Side-chain swaps in a minibinder against a DUF4488 domain

A tyrosine in a loop of the target, a DUF4488 domain-containing protein from Bacteroidota, lay at the centre of the site covered by a 64-residue minibinder. All structures and outcomes below came from computational prediction, not from experiment.

Target sequence: MTKLKTILILLVLMLGLQQSYSQVYKFQTTGFSVLEKDSKGKWGKWSDLANVNLIVTLDTNKNRIVVYSQEIQLYEIVNYEDKQESDSDEIYPFTCTDVDGEKFTISIITRKNQSNRKQMYINQKNTIIVYNIVNFIEKEDK

Starting binder: MSFFQLDENMTFEDMKRRLKQMAEISDEEEVEEVLKFVLGSNSEFVKIYLKIYKYFKRKYKRKR

Predicted complex (target, then binder):
């Protein structure tokens, strides 16, 4: 087997995977809490966890995260940061911009020692929103 | 903080406003998935609300 044949096989696998897999990752929320800065610029208290059932999409073709709340939350991704992994957490950080061009971080976190539950943190200048999320698994045939 | 809910808290005007927003940012396939999630896969309202989405989608195409 020549190196050229190996390279061609890898290219075909990459094309097949690209065609077979969606580049849109989907989650559904189960709950959320919000933390806001008070009038003095100090972080206040987390709101009580509220149940919420929303769709969240991470679209790596359009470089955005969308939360399908009553008012649609659109977050533009400007950088896909390196995955951070430890014994307790797997973290996928995304650098995003708000409407004013200010950068902030959205992180998707898997808590390995809590039965692999996932959370999404939207960490903006004056507000942190945390969503508890699960993978959105819609099996169209079954 | 009240988010999109099927049973008690979403008015028709709220749904129309949401469909307008989705017509600006989301394609039809994604909107259908969102509607099925909220309303149920077998709900007749999925097709009805998709028609409203398509109406807004065409309207935005005609605007500059």
């Amino acid at each position: 087997m020549t190196k050229l044949k190996t390279i061609l096989i890898l290219l075909v696998l990459m094309l097949g995977l690209q065609q077979s897999y969606s580049q849109v990752y989907k989650f559904q929320t189960t709950g959320f809490s919000v933390l806001e800065k008070d009038s003095k610029g100090k972080w206040g208290k987390w709101s009580d966890l509220a149940n919420v059932n929303l769709i969240v999409t991470l679209d790596t073709n359009k470089n955005r995260i969308v939360v399908y709340s009553q008012e649609i939350q659109l977050y533009e991704i400007v950088n896909y940061e390196d995955k951070q992994e430890s014994d307790s957490d797997e973290i996928y950080p995304f650098t995003c911009t708000d409407v004013d061009g200010e950068k902030f971080t959205i992180s998707i976190i898997t808590r390995k020692n809590q039965s692999n539950r996932k959370q999404m943190y939207i960490n903006q200048k004056n507000t942190i929103i945390v969503y508890n999320i699960v993978n959105f698994i819609e099996k169209e045939d079954k | 903080m009240s988010f999109f809910q099927l049973d008690e808290n979403m008015t028709f005007e709220d749904m129309k406003r949401r469909l307008k927003q989705m017509a600006e940012i989301s394609d039809e396939e994604e909107v259908e998935e969102v509607l099925k999630f909220v309303l149920g896969s077998n709900s007749e309202f999925v097709k009805i609300y998709l028609k409203i989405y398509k109406y807004f989608k065409r309207k935005y195409k005609r605007k500059r």

That tyrosine, Tyr68, began a target loop running to Ile72. The binder's first helix lay along this loop, and its second crossed the strand bearing target Ile55 and Thr57. Each variant was compared with the baseline, the best design up to that point.

(1) Asp14→Ser + Asp27→Glu + Glu30→Asp ranked lower, and no reliable pose emerged. Binder Glu30, in the second helix, had hydrogen-bonded to target Thr57 and Tyr68, whereas the aspartates only grazed the target. The shorter Asp30 may have fallen short of these partners, although that swap was not isolated.

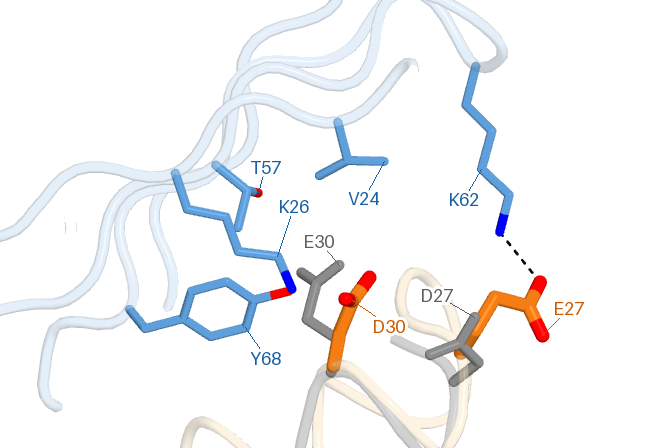
Glu30→Asp and Asp27→Glu near target Thr57, Lys62 and Tyr68, with old side chains gray, new ones orange and target residues blue. The close-ups each come from a single predicted structure, whose polar contacts are dashed; only those that persist from model to model count as bonds in the text.

(2) Met22→Leu was a far poorer predicted binder. The methionine, in the first helix, had rested against target Tyr68, and with leucine the binder could not be placed with confidence. A flexible, unbranched chain probably suited the ring better.

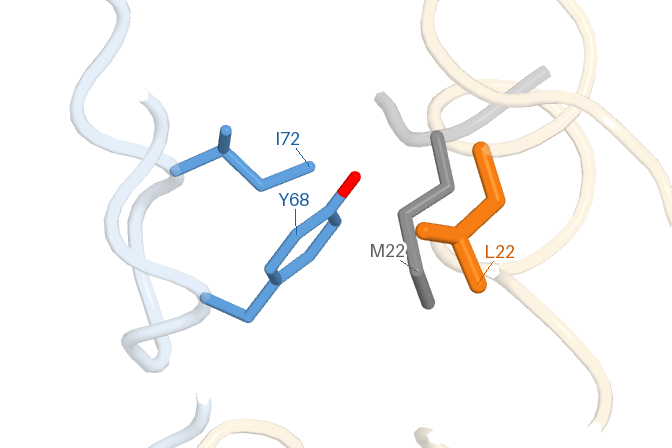
Met22→Leu beside target Tyr68 and Ile72.

(3) Gln5→Pro was expected to hurt. Gln5, in the binder's N-terminal loop, had made no lasting target contact, so lost contacts did not explain why the pose became uncertain. Proline may have restricted the loop's backbone.

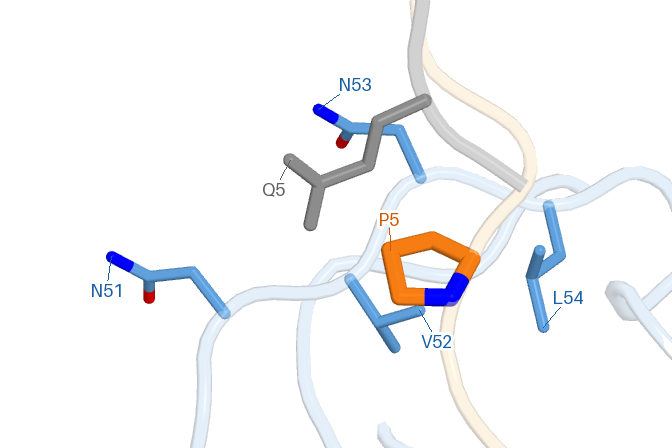
Gln5→Pro, overlaid on the earlier pose, near target Asn53 and Leu54.

(4) With Ser26→Val, the modelled interface deteriorated sharply, leaving no dependable pose. The serine, between the binder's first and second helices, had hydrogen-bonded to target Tyr68, which valine's side chain cannot do.

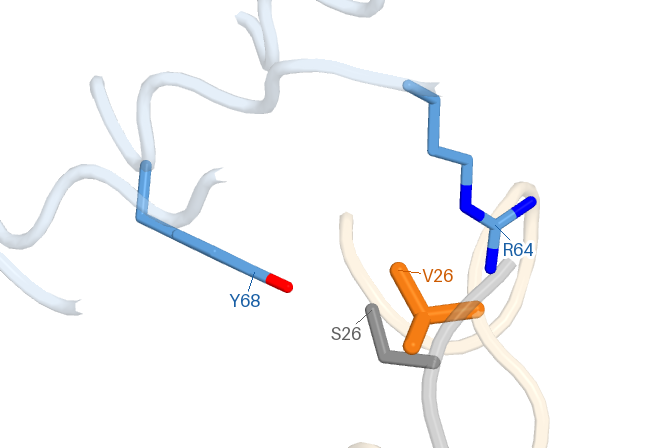
Ser26→Val beside target Arg64 and Tyr68.

(5) Met10→Lys + Ile25→Arg ranked much lower. Binder Met10 had lain against target Gln70, and Ile25 against target Ile72, with its backbone bonded to target Arg64. The pose became unreliable, perhaps because charges replaced nonpolar packing, one of them near that arginine.

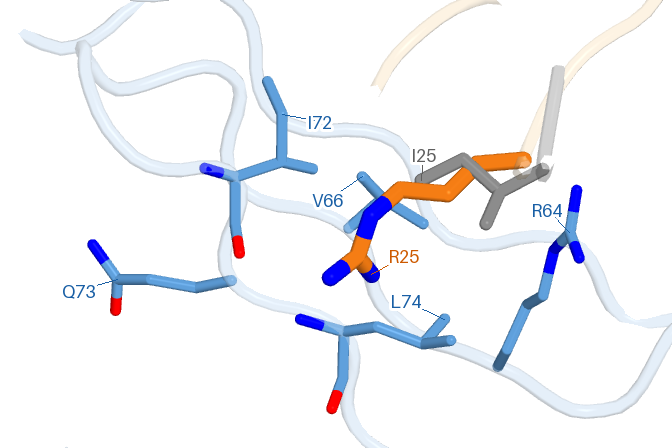
Ile25→Arg, overlaid on the earlier pose, near target Arg64, Ile72 and Leu74.

(6) Met1→Asn + Arg18→Val improved the modelled interface and became the baseline. Binder residue 1 left target Phe32, and Val18, in the first helix, traded arginine's bonds to the backbone of target Tyr68 and Ser69 for packing against Gln70. Binder Ser2, Phe3 and Phe4 now engaged target Ser69, Val34 and Gln70, respectively. Either swap might have let this segment settle.

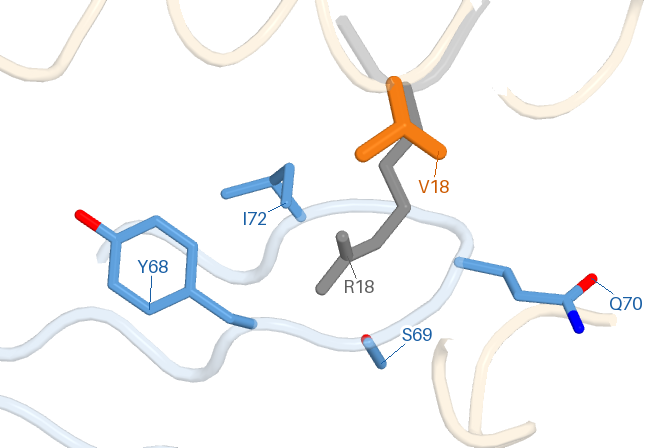
Arg18→Val beside target Tyr68, Ser69 and Gln70.

(7) Leu6→Lys + Arg17→Glu + Lys36→Ile was predicted to impair binding severely, and the placement was doubtful. Binder Leu6 had covered target Tyr68, Ser69 and Gln70, Arg17 had bonded to the Gln70 backbone, and Lys36 had lacked a steady partner. Lost packing or the charge reversal could have been responsible.

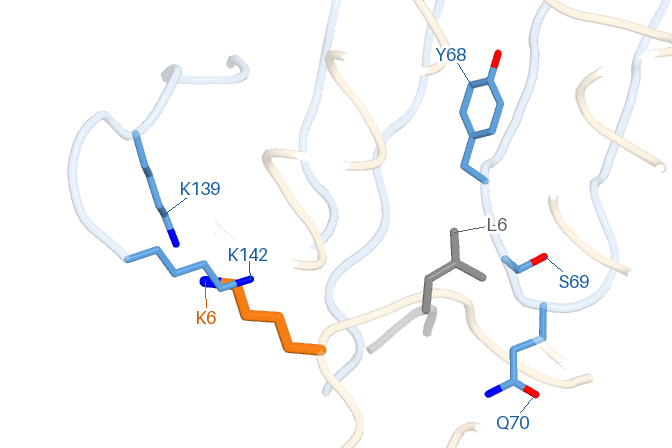
Leu6→Lys, overlaid on the earlier pose, near target Tyr68, Ser69 and Gln70.

(8) Phe4→Met ranked higher and was carried forward. Both residues lay against target Gln70 and paired with its backbone, so the contacts did not explain the gain.

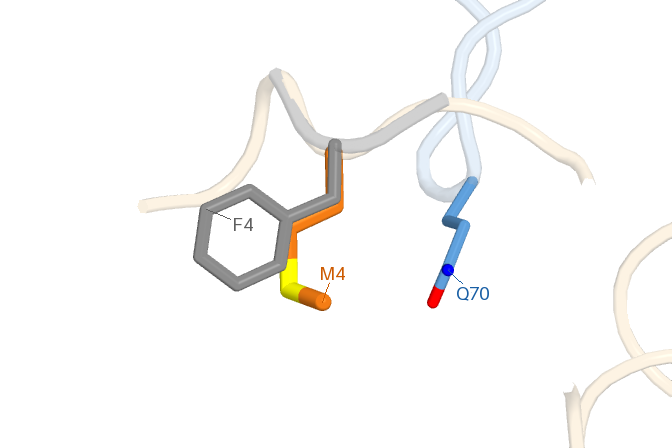
Phe4→Met beside target Gln70.

(9) Val18→Met was expected to hurt substantially. The longer side chain left target Gln70 for Tyr68 and Ile72, while binder Met4 lost its backbone bond to Gln70 and binder Val34 came off target Ile55. The added length seemed to disturb the seating of neighbouring segments.

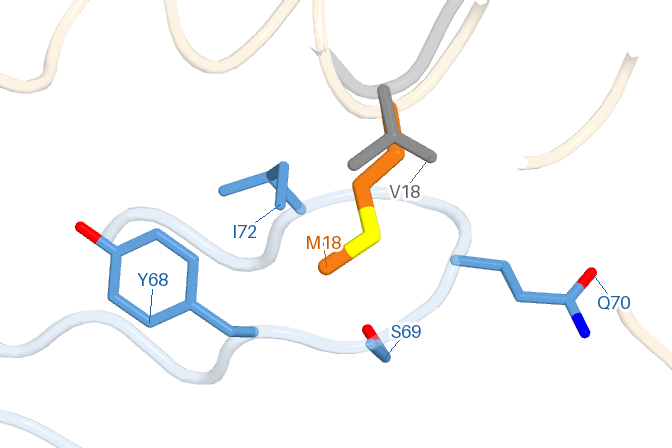
Val18→Met among target Tyr68, Gln70 and Ile72.

(10) Met4→Asp + Ser26→Ile was a much poorer predicted binder. Binder Asp4 kept the contacts with target Gln70, but Ile26 exchanged the hydrogen bond to target Tyr68 for packing on Val66 and Tyr68. This echoed valine at position 26, although the new charge may also have contributed.

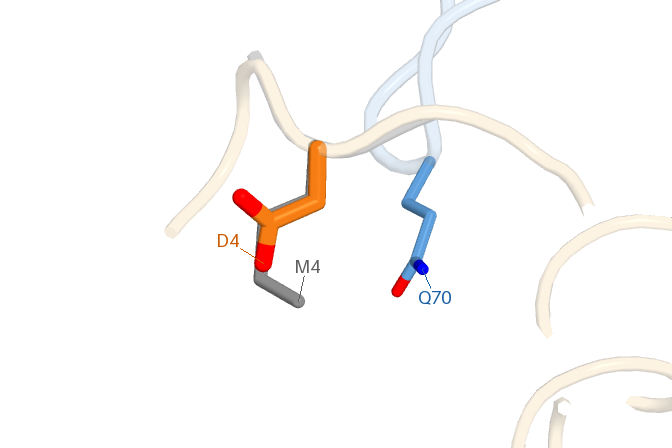
Met4→Asp beside target Gln70.

(11) Under Leu6→Tyr + Val34→Leu + Phe37→Asn, the modelled interface deteriorated greatly and no convincing pose remained. Binder Leu6 had touched target Ser69 and Gln70; in the second helix, Val34 had met target Ile55 and Tyr68, and Phe37 a patch including Ile55 and Phe136. Crowding and lost hydrophobic cover were both plausible causes.

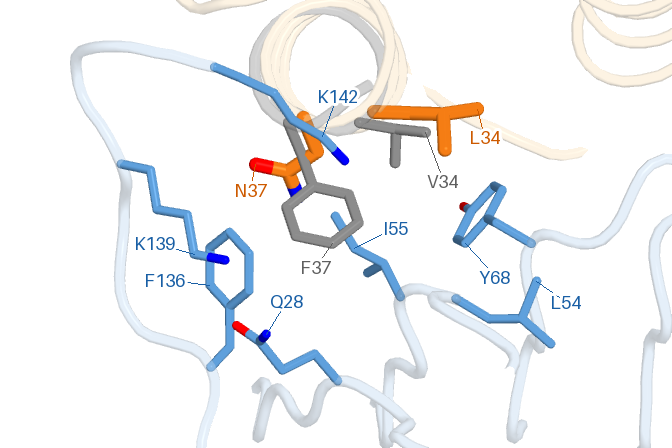
Phe37→Asn and Val34→Leu, overlaid on the earlier pose, near target Ile55, Tyr68 and Phe136.

(12) Asp27→Asn ranked lower. Either loop residue only brushed target Lys62, but binder Glu30 now formed a salt bridge with that lysine and lost its hydrogen bonds to target Thr57 and Tyr68. The aspartate's charge may have kept Glu30 from being drawn away.

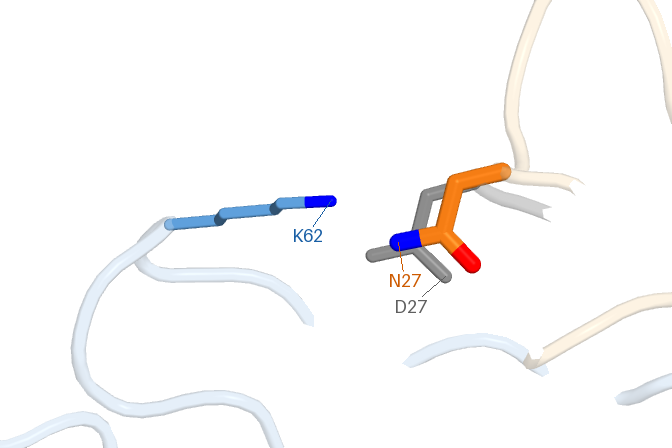
Asp27→Asn near target Lys62.

(13) Val18→Phe was predicted to impair binding strongly. The ring reached target Ile72 as well as Gln70, but binder Ser26 lost its bond to target Tyr68, and binder Glu30 turned from target Thr57 toward Lys62 and Arg64. As with methionine, extra bulk apparently unsettled the wider interface.

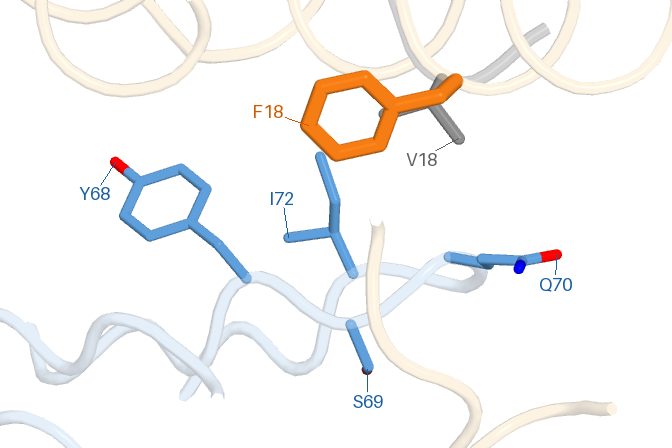
Val18→Phe beside target Gln70 and Ile72.

(14) Ser2→Ile was expected to help and became the baseline. Serine had lain against target Glu71; isoleucine also covered Gln73, and its backbone bonded to Ser69 and Gln73. The larger nonpolar group probably steadied the binder's N-terminus, although binder Met22 lost touch with target Ile72.

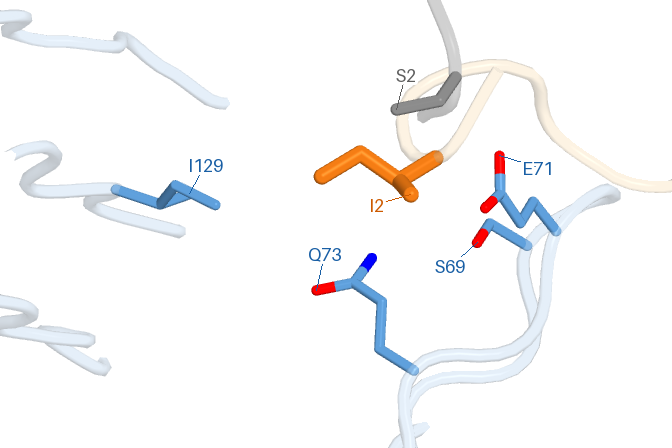
Ser2→Ile beside target Ser69, Glu71 and Gln73.

(15) Glu30→Trp was a poorer predicted binder. Tryptophan kept a hydrogen bond to target Tyr68 and spread onto Lys26, Ile55 and Phe136, but lost the bond to Thr57. Binder Val34 also came off Tyr68, suggesting that the broader packing did not repay the contacts it displaced.

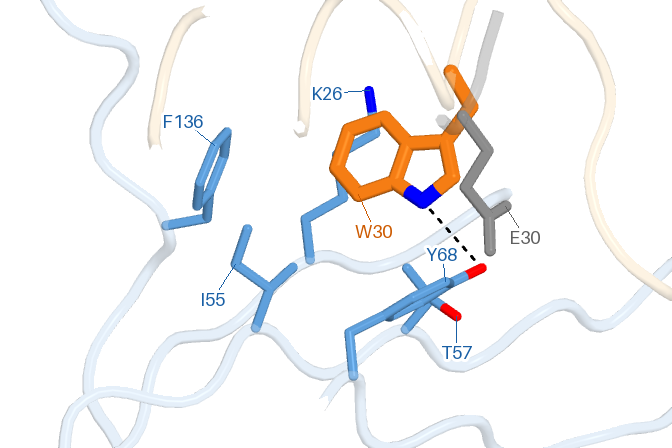
Glu30→Trp among target Lys26, Ile55, Thr57, Tyr68 and Phe136.

(16) Ile2→Val + Gln5→Val ranked far lower. Binder Val2 kept isoleucine's partners. Gln5 had by now been bonding to the backbone of target Asn53, and Val5 offered only packing against Val52, Asn53 and Leu54 in its place. That lost bond was a likely cause, though the smaller residue 2 could not be excluded.

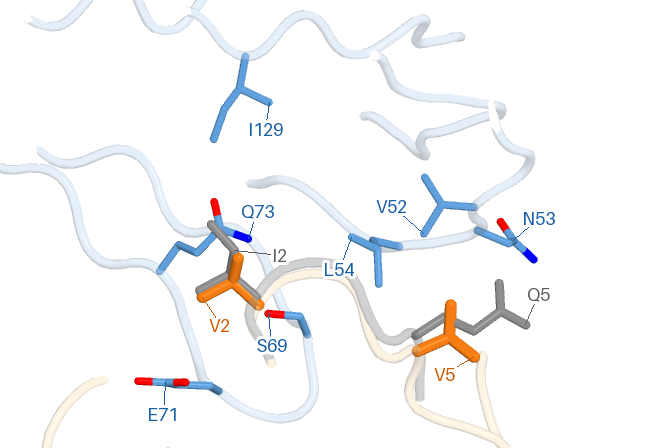
Ile2→Val and Gln5→Val near target Asn53, Leu54, Glu71 and Gln73.

(17) Leu6→Asn was expected to hurt greatly. Leucine had rested on target Ser69 and Gln70, whereas asparagine found no stable partner. The pose shifted and binder Asn1 and Ile2 lost contacts with the target loop, suggesting that a hydrophobic residue 6 anchored the N-terminus.

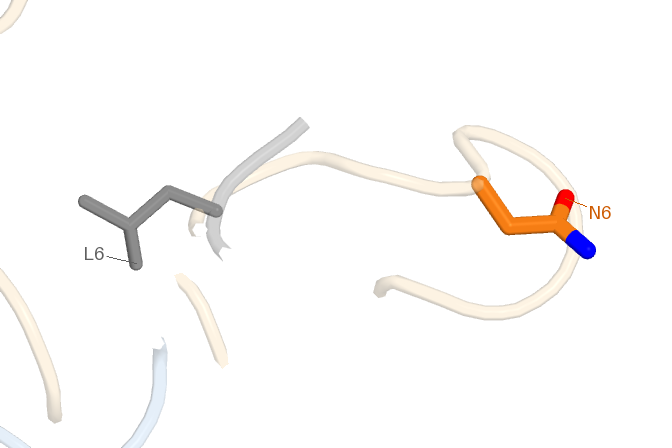
Leu6→Asn, with the old binder overlaid on the new pose and no target residue close enough to draw.

(18) Met22→Gln was predicted to impair binding markedly. Methionine's packing on target Tyr68 gave way to an uncertain pose. Glutamine is similar in length but polar, so this result and the leucine one suggested that both shape and hydrophobicity mattered.

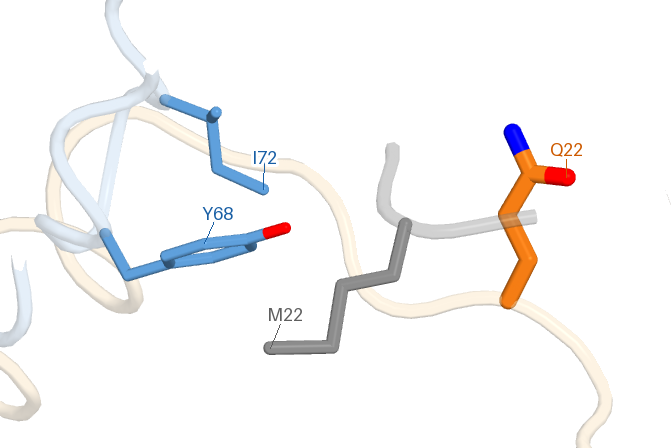
Met22→Gln, overlaid on the earlier pose, beside target Tyr68 and Ile72.

(19) Ile2→Phe + Leu6→Ile + Phe37→Val ranked higher and was kept. Binder Phe2 retained isoleucine's contacts, Ile6 added target Tyr68 to Ser69 and Gln70, and Val37 stayed on target Ile55 and Phe136 while releasing Gln28 and Asn53. Binder Phe3 also reached target Tyr131. No swap could be credited alone.

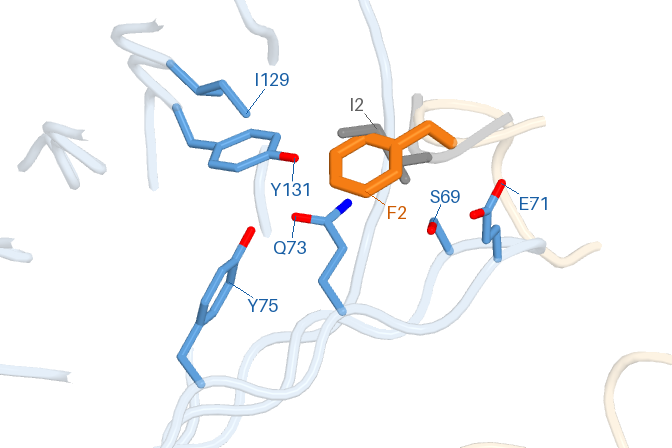
Ile2→Phe near target Ser69, Glu71 and Gln73.

Variant 19 was the best design overall, ranking far above the start with a confidently predicted interface. It carried Met1→Asn + Ser2→Phe + Phe4→Met + Leu6→Ile + Arg18→Val + Phe37→Val.

Final binder: NFFMQIDENMTFEDMKRVLKQMAEISDEEEVEEVLKVVLGSNSEFVKIYLKIYKYFKRKYKRKR

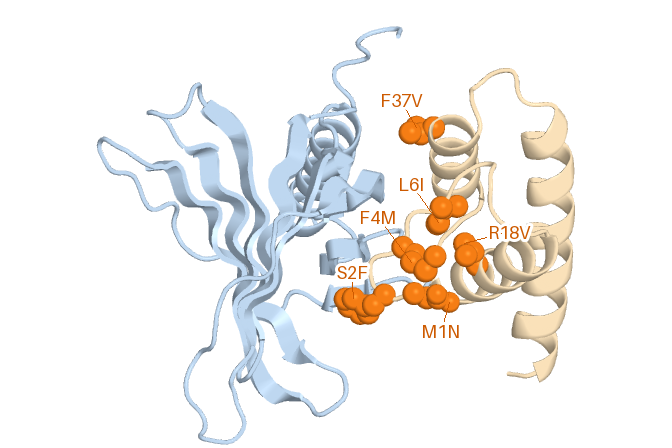
The final complex, with the target pale blue, the binder pale orange and side chains that differ from the start as orange spheres.

The predictions favored a binder that surrounded target Tyr68 with both kinds of chemistry: nonpolar packing from Met22 and Val34, and hydrogen bonds from Ser26 and Glu30. Binder Glu30 also reached target Thr57, apparently helped by a negative Asp27 near target Lys62. They also favored an N-terminal segment whose backbone bonded along target Ser69 to Gln73, with a sizeable hydrophobic residue at 2, methionine at 4 and leucine or isoleucine at 6. In the best model, binder Phe3 covered target Phe32, Val34, Ile129 and Tyr131, Gln5 bonded to target Asn53, and valine at 37 sufficed against target Ile55 and Phe136.

Binder position 18 was best kept small, as valine against target Gln70. The predictions disfavored larger groups at 18 and 30, leucine or glutamine at 22, nonpolar residues at 26, asparagine at 6 or 27, and proline at 5. Extra packing or new salt bridges tended not to help when they displaced the hydrogen bonds around the target's tyrosine loop.